A phenylalanine on a loop of the target, a DUF2787 domain-containing protein from Vibrio, lay against the second helix of a 77-residue minibinder. The binder's first helix ran along a target helix, while its third helix and tail reached a group of strands. All structures were computed, and each change in binding reflects how a structure prediction model rated that variant's interface, not a measurement.

Target sequence: MLTLKQNLPITVPNELIEFISEHVQRDGISIIGFNDTNYHPSTGGFRPVEVMVEKLGNYVALHYYTEFAYEGQSSDAQLCKSNDFDLSLNTYYSEFMGIMPLNDEVSETFEMFVKNTISYANLGMYDELKVDFLGGHLLLHKDIVEV

Starting binder: MTEEQKKILLSIQTILQQITNLVIEYIKNVDPETAKAIIKAVDKFIDDAMKALYRAFNPDDDDDDDYRRRYFTKFRD

Predicted structure:
């Protein structure tokens, strides 16, 4: 079980840390993609999610959690950020509310989005789960507290 | 949109996501195809509700789609 090593203004559900522990094996930065390959502008489906994580040994740091949705007409539709929790910059973007600070007022919202994403993955609603390894380190060399 | 309207909409979105979470707990023993259909219907209801509330708070704002595509596209700038 990986240990979250960040000082965040929101609560990270254990379900996400458990999921990362099961799917991310390499030290460095990875992006976990949750995809429903049947998600389409005309038919709907489950919107894609990306979670960017950084691993160093038994430690993990989260960079972002982003949900996307199609915008525009069928042939001109493009995936756009719908809900973006930027845990590096402490900002939240919603397609309905715009940009606002990531703080404890947003914590329950983040928790529910994350828990529902993990539940959808466990129920098989996403038919494609990808872990793209990028390498490198950005946060853990700065955010790990040596005791 | 005013800061008070944003807080109201944030609270509503949180409640709607909580409803999804609760529905998932009650459908754990339902066959997978029925479970998927229920969750998909709940998700569509949430999206429709949020869009309707956004339009109620912003009755003259029809160009938000172009802004989002310009600045928030997953694969484009």
């Amino acid at each position: 079980m990986l240990t979250l090593k960040q000082n965040l203004p929101i609560t990270v559900p254990n379900e996400l840390i458990e999921f990362i522990s099961e799917h991310v094996q390499r030290d460095g930065i990875s992006i976990i993609g949750f995809n429903d390959t049947n998600y389409h502008p005309s038919t709907g489906g489950f919107r894609p999610v990306e979670v960017m994580v950084e691993k160093l040994g038994n430690y993990v740091a989260l960079h972002y959690y982003t949900e996307f949705a199609y915008e525009g007409q069928s042939s001109d539709a493009q995936l756009c950020k719908s809900n973006d929790f930027d845990l590096s910059l402490n900002t939240y973007y919603s397609e309905f509310m715009g940009i606002m600070p990531l703080n404890d007022e947003v914590s329950e919202t983040f928790e529910m989005f994350v828990k529902n994403t993990i539940s959808y993955a466990n129920l098989g609603m996403y038919d494609e789960l990808k872990v793209d390894f990028l390498g490198g380190h950005l946060l853990l060399h700065k955010d790990i507290v040596e005791v | 949109m005013t800061e008070e309207q944003k807080k109201i909409l944030l609270s509503i979105q949180t409640i709607l996501q909580q409803i999804t979470n609760l529905v998932i707990e009650y459908i754990k023993n339902v066959d997978p195809e029925t479970a998927k259909a229920i969750i998909k219907a709940v998700d569509k209801f949430i999206d429709d509700a949020m869009k309707a509330l956004y339009r109620a708070f912003n009755p003259d704002d029809d160009d938000d789609d172009d802004y989002r595509r310009r600045y928030f596209t997953k694969f484009r700038d």

Every swap was made in the binder, and each step was compared with the current lead, initially the starting design.

## Step 1: positions 10 and 21

With Leu10Phe/Asn21Asp, predicted binding was weaker. In the first helix, Leu10 had rested against target Met97, Val106 and Thr109, and the larger ring also reached Tyr92 and Met100. Asp21 lost the asparagine's hydrogen bond to target Asn116, and binder Lys7 lost its salt bridge to Glu105. These polar losses may have outweighed the added packing.

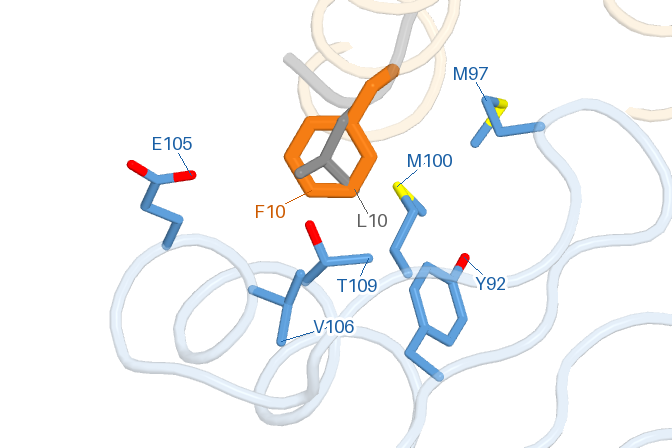
Leu10Phe near target Tyr92, Met97, Val106 and Thr109, with the old side chain gray, the new one orange and target residues blue. Throughout, dashed lines are the polar contacts of just the one model drawn; some don't hold up in repeat predictions, and the text doesn't count them.

## Step 2: position 13

Gln13Leu was predicted to improve binding. This first-helix residue gave up a hydrogen bond to target Tyr92 but stayed against Phe113. A hydrocarbon side chain probably suited that aromatic neighbor better than an amide, which is costly to strip of water. The variant became the current lead.

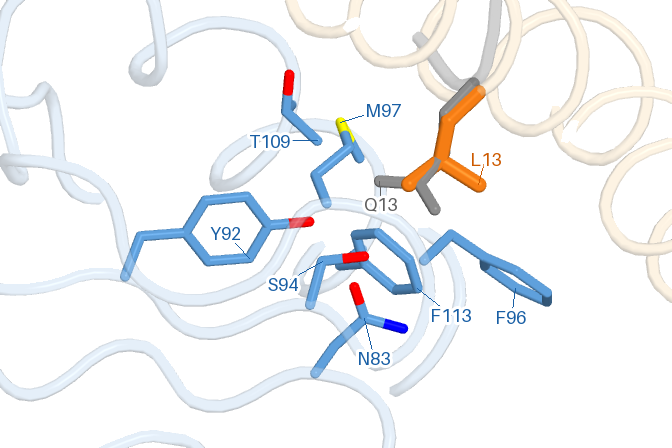
Gln13Leu among target Tyr92, Met97 and Phe113.

## Step 3: positions 9 and 68

Leu9Val/Arg68Asn was predicted to be harmful. Val9 still touched target Met97, with a shorter side chain. In the third helix, Arg68 had formed salt bridges with target Glu71 and Glu95 and hydrogen bonds with Tyr93 and the Lys81 backbone, and asparagine kept none of them. The larger loss of contacts did not establish which swap was responsible.

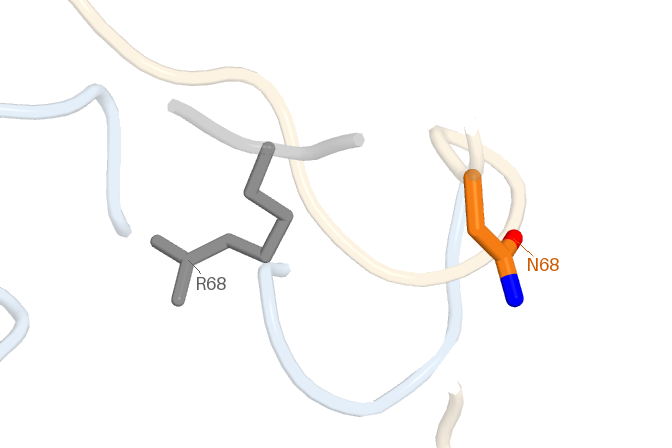
Arg68Asn, with the old binder laid onto the new pose and no target residue near enough to draw.

## Step 4: positions 20, 21 and 36

Thr20Val/Asn21His/Lys36Arg was expected to enhance affinity. Val20 offered target Asn116 and Tyr120 a nonpolar group of threonine's shape. His21 kept the hydrogen bond to Asn116 and added contact with Met112. In the second helix, Arg36 stayed against target Phe46 and Met125 while gaining a salt bridge to target Asp36 and a hydrogen bond to the Met125 backbone. Any of the three could have helped, and all entered the current lead.

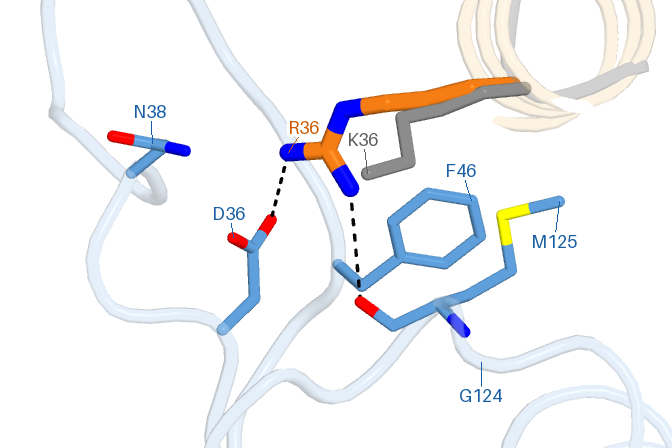
Lys36Arg beside target Asp36, Phe46 and Met125.

## Step 5: positions 17 and 74

Gln17Arg/Lys74Tyr was predicted to impair binding. Arg17 found a salt bridge to target Glu67, but lost glutamine's side-chain hydrogen bond to Asn116 and brought positive charge near target Arg47. In the tail, Tyr74 still touched target Phe68 and Leu79 but lacked lysine's salt bridge to Glu50 and backbone hydrogen bond with Leu79. Either disruption could have explained the decline.

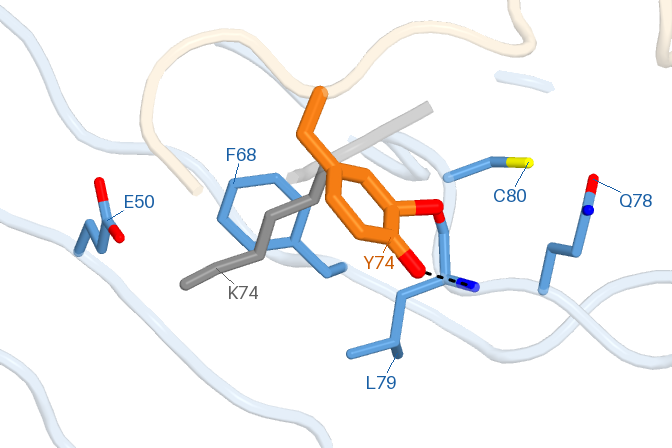
Lys74Tyr near target Glu50, Phe68 and Leu79.

## Step 6: positions 43 and 44

Predicted binding was stronger with Asp43Met/Lys44Gln. In the second helix, Met43 traded aspartate's hydrogen bond to target Tyr120 for contact with Phe46, while position 44 had no stable partner before or after. Removing a charge beside aromatic rings plausibly helped, although neither swap was tested alone. Both joined the current lead.

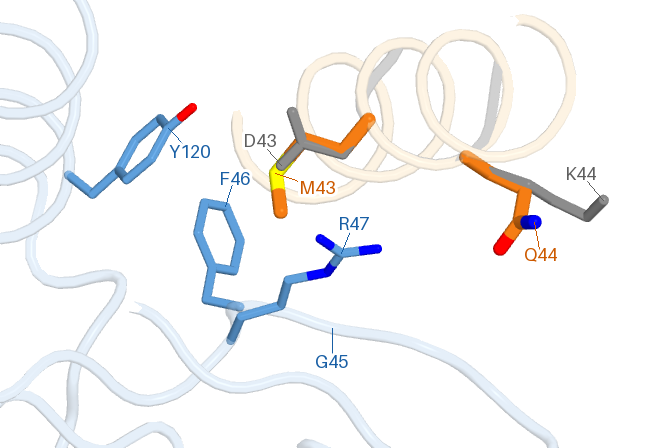
Asp43Met/Lys44Gln near target Phe46, Arg47 and Tyr120.

## Step 7: positions 43 and 66

Met43Leu/Asp66Phe left predicted binding about the same. Leu43 kept the contact with target Phe46 and also reached Tyr120, so another nonpolar side chain seemed to fit. Position 66, in the third helix, had no lasting target contact in either form. The current lead stayed.

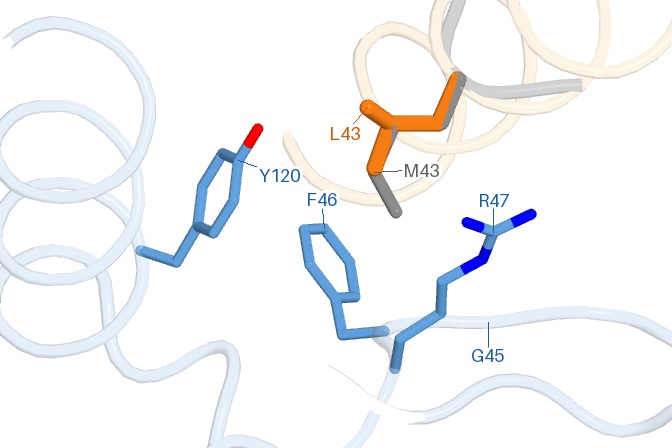
Met43Leu beside target Phe46 and Tyr120.

## Step 8: position 66

On its own, Asp66Phe was predicted to be harmless. This time the ring reached target Phe96, the loop phenylalanine, and binder Tyr67 and Arg70 picked up contacts with Gly72 and Glu71. Touching more of the target brought no clear benefit, and the swap was not kept.

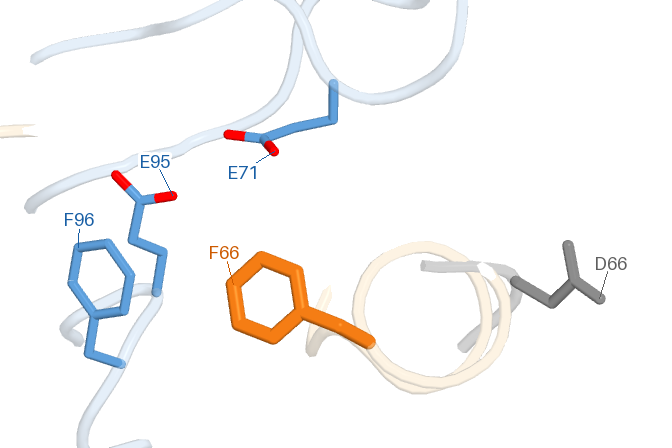
Asp66Phe near target Glu71, Glu95 and Phe96, with the old binder laid onto the new pose.

## Step 9: positions 9, 24 and 51

Leu9Asn/Ile24Phe/Lys51Glu was expected to reduce affinity sharply. Asn9 hydrogen-bonded to the backbone of target Phe96 but placed a polar group against Met97. Phe24, in the first helix, added target Asn116 to isoleucine's contacts with Ser119, Tyr120 and Leu123. Glu51, in the second, only grazed Phe96, where lysine had lain against it. Poorer nonpolar cover of Phe96 and Met97 was one possible cause, and the bulk of Phe24 another.

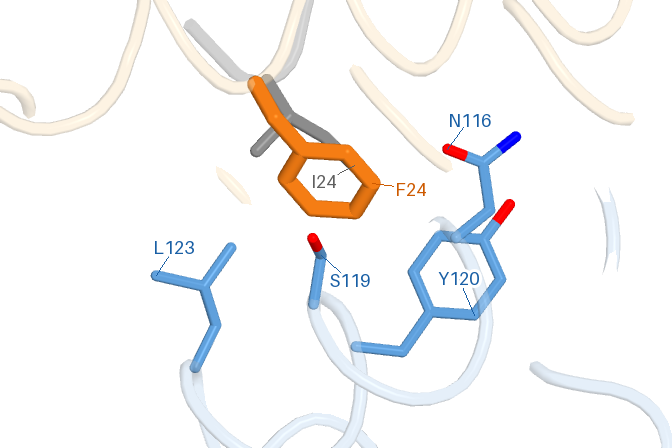
Ile24Phe against target Asn116, Ser119, Tyr120 and Leu123.

## Step 10: positions 24 and 35

Predicted binding hardly changed with Ile24Met/Ala35Val. Flexible Met24 kept isoleucine's partners and reached target Asn116, while binder Val20 lost touch with that residue. In the second helix, Val35 met target Met125, which alanine had only brushed. These modest nonpolar changes seemed tolerated but were not carried forward.

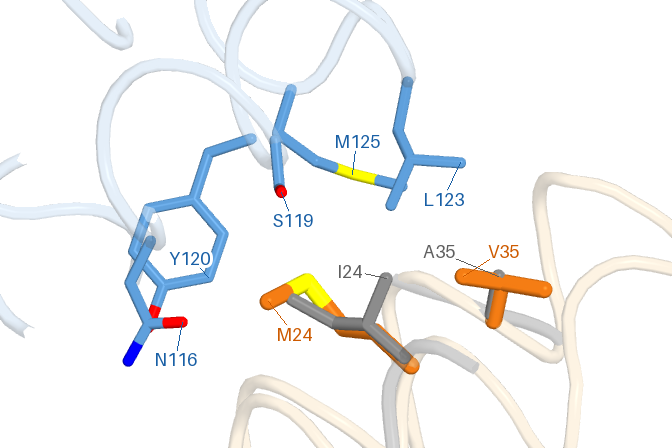
Ile24Met/Ala35Val near target Tyr120, Leu123 and Met125.

## Step 11: position 18

Gln18Lys was expected to leave affinity much as it was. This first-helix residue exchanged a hydrogen bond to target Glu108 for a salt bridge and stayed against Met112. Either long polar side chain apparently served, and the current lead kept glutamine.

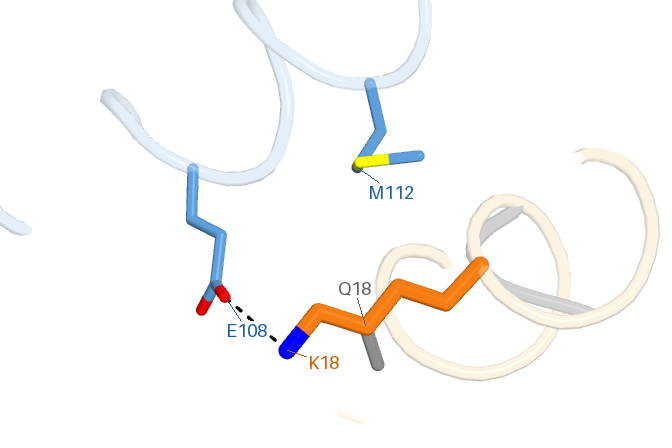
Gln18Lys beside target Glu108 and Met112.

## Step 12: positions 9, 40 and 72

Leu9Phe/Lys40Arg/Phe72His weakened predicted binding. Phe9 touched target Phe96 as well as Met97. In the second helix, Arg40 reproduced lysine's hydrogen bond to the target Thr43 backbone and its contacts with Gly45 and Phe46. His72, in the third, lost phenylalanine's contact with target Tyr93 and backbone hydrogen bond with Lys81. That was the most visible damage, though the ring at position 9 may also have mattered.

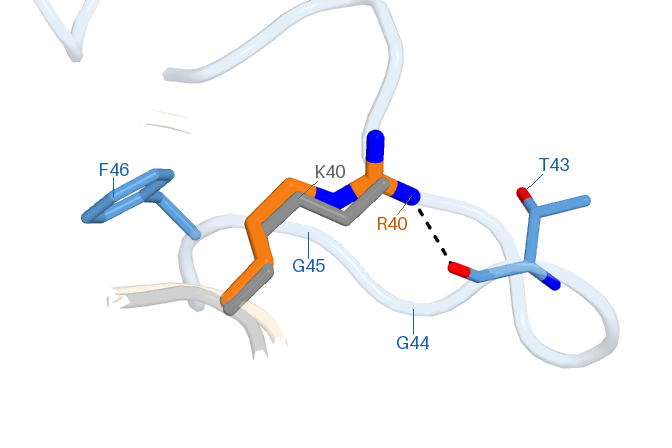
Lys40Arg along target Thr43, Gly45 and Phe46.

## Step 13: positions 9, 47 and 50

Leu9Lys/Asp47Glu/Met50Leu was expected to reduce affinity. In the second helix, Glu47 preserved the salt bridge to target Arg47, and Leu50 remained against Phe96. Lys9 brought a charge to the nonpolar target Phe96 and Met97, while binder Leu10, Leu13 and Lys51 lost contact with Thr109, Phe113 and Phe96, respectively. The combination may have unsettled the surrounding packing.

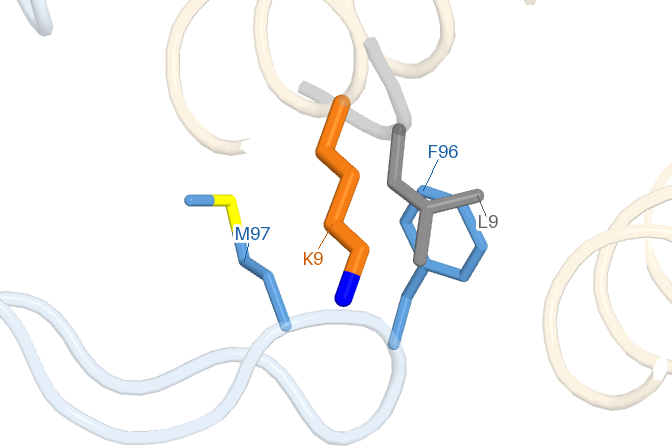
Leu9Lys beside target Phe96 and Met97.

## Step 14: positions 36, 40 and 50

Arg36Tyr/Lys40Gln/Met50Ala was predicted to be harmful. Tyr36 made a hydrogen bond to target Asp36 in place of the salt bridge. Gln40 bonded to the target Gly45 backbone instead of Thr43 and no longer lay against Phe46. Ala50 still touched target Phe96, with much less side chain to cover it. Each change could have loosened the second helix's hold.

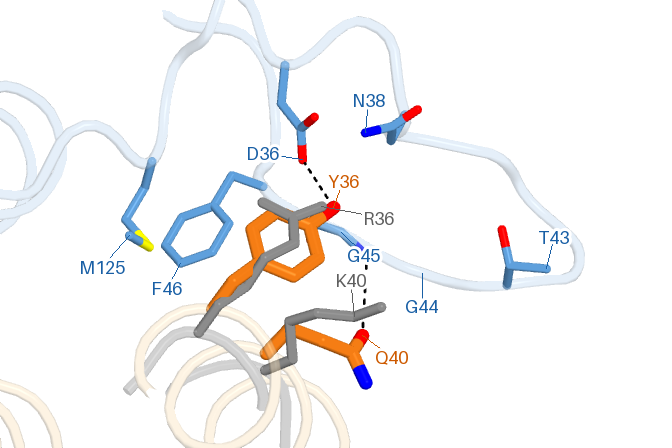
Arg36Tyr/Lys40Gln near target Asp36, Gly45, Phe46 and Met125.

## Step 15: position 20

Val20Ala made little difference to predicted binding. Alanine scarcely reached target Asn116 and Tyr120, while binder His21 and Arg36 regained hydrogen bonds to Asn116 and the Met125 backbone. Valine's packing therefore seemed dispensable or easily offset, though the current lead retained it.

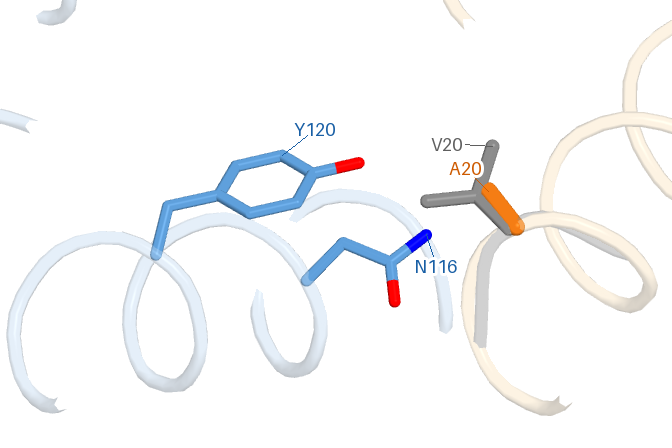
Val20Ala facing target Asn116 and Tyr120.

## Step 16: positions 40, 47 and 68

Lys40Leu/Asp47His/Arg68Tyr was predicted to be harmless overall. Leu40 stayed against target Gly45 and Phe46 without lysine's hydrogen bond. His47 replaced the salt bridge to target Arg47 with a hydrogen bond, touched Phe96 and removed a negative charge near Glu95. Tyr68 lost all of arginine's contacts, so either those mattered less than they appeared to or other changes compensated. Nothing was carried forward.

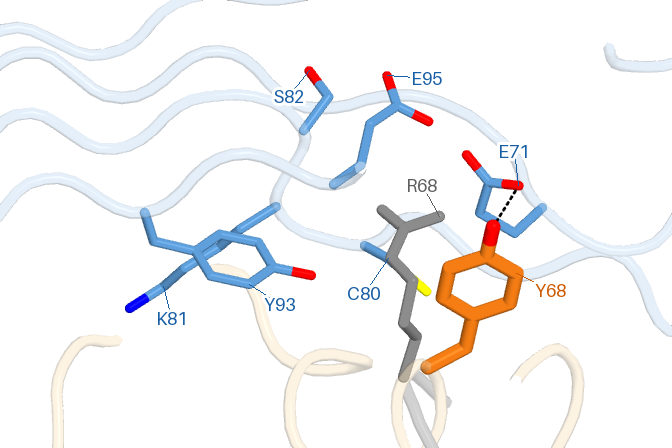
Arg68Tyr near target Glu71, Lys81 and Glu95.

## Step 17: positions 43 and 72

With Met43Gln/Phe72Gln, predicted binding held roughly steady, and the current lead remained. Gln43 exchanged contact with target Phe46 for a hydrogen bond to Tyr120, suggesting that a neutral polar residue also fitted there. Gln72 lost the links to target Lys81 and Tyr93 but settled against Cys80.

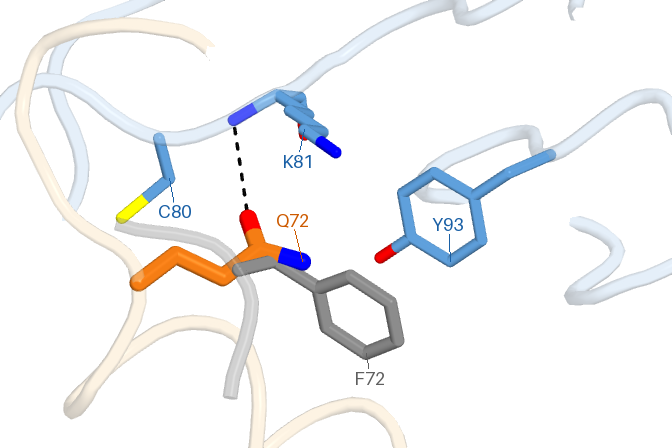
Phe72Gln beside target Cys80, Lys81 and Tyr93.

## Step 18: positions 1 and 72

Met1Phe/Phe72Gln was predicted to impair binding severely. At the binder's N-terminus, methionine had only brushed target Phe96; Phe1 lay against Met97, which binder Lys6 no longer touched. Gln72 now had no stable partner. Since the same glutamine had been tolerated in step 17, the drop may have come from Phe1 or from the combination, and the contacts did not explain its size.

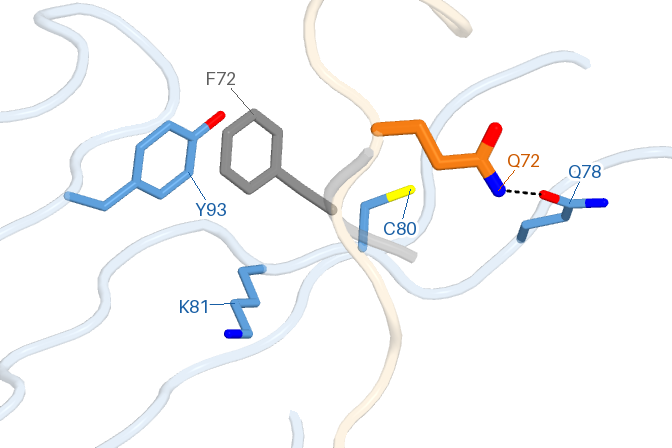
Phe72Gln near target Gln78, Cys80, Lys81 and Tyr93.

## Step 19: positions 68 and 69

Arg68Val/Arg69Asn had no clear effect on expected affinity and was not kept. Both third-helix positions lost their target contacts, including Arg68's salt bridges and Arg69's hydrogen bonds to the backbones of Glu71 and Asp76. Together with step 16, this suggested that Arg68 was replaceable, and it cast suspicion on Leu9Val in step 3.

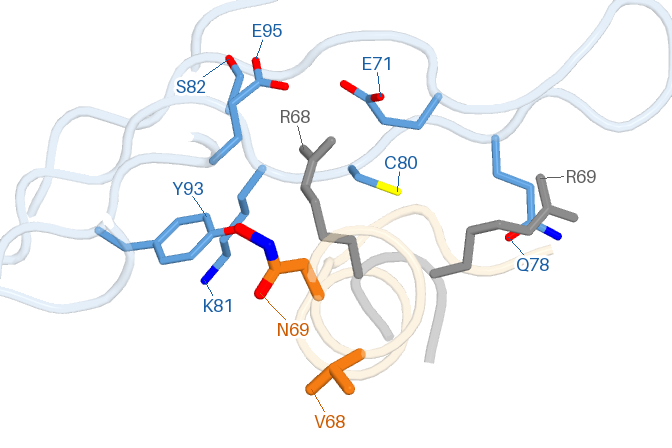
Arg68Val/Arg69Asn near target Glu71, Gln78, Lys81 and Glu95.

## What the target wanted

The best design came from step 6 and carried Gln13Leu/Thr20Val/Asn21His/Lys36Arg/Asp43Met/Lys44Gln. Its predicted binding was far stronger than that of the start, and its interface was modelled with confidence.

Final binder: MTEEQKKILLSILTILQQIVHLVIEYIKNVDPETARAIIKAVMQFIDDAMKALYRAFNPDDDDDDDYRRRYFTKFRD

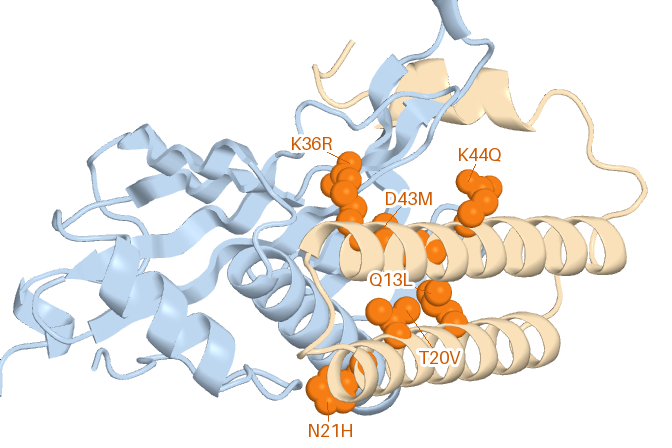
The final complex, with the target pale blue, the binder pale orange and side chains that differ from the start as orange spheres.

Along the first helix, the predictions favored aliphatic side chains: Leu9 and Leu10 at target Met97, Leu13 at Phe113, and isoleucine or methionine at position 24 beside Tyr120 and Leu123. Leu13 was the only gain traced to a single swap. Polar residues lay between them, with Gln17 bonding to target Asn116, His21 beside Met112, and glutamine or lysine at position 18 meeting Glu108.

On the second helix, they favored Arg36 opposite target Asp36, a side chain at position 40 that lay against Phe46, an uncharged residue at 43, and Met50, Lys51 and Tyr54 around Phe96. In the tail, the favored design kept Lys74 paired with target Glu50. The arginines at binder positions 68 and 69 appeared optional despite their many contacts.

The predictions argued against replacing Leu9, since every variant that did so fared worse, though always alongside other swaps. With the same caveat, they disfavored phenylalanine at binder positions 1, 10 and 24, acidic residues at 21 and 51, arginine at 17 and tyrosine at 36 or 74. Replacing Phe72 was tolerated only when its substitute still touched the target.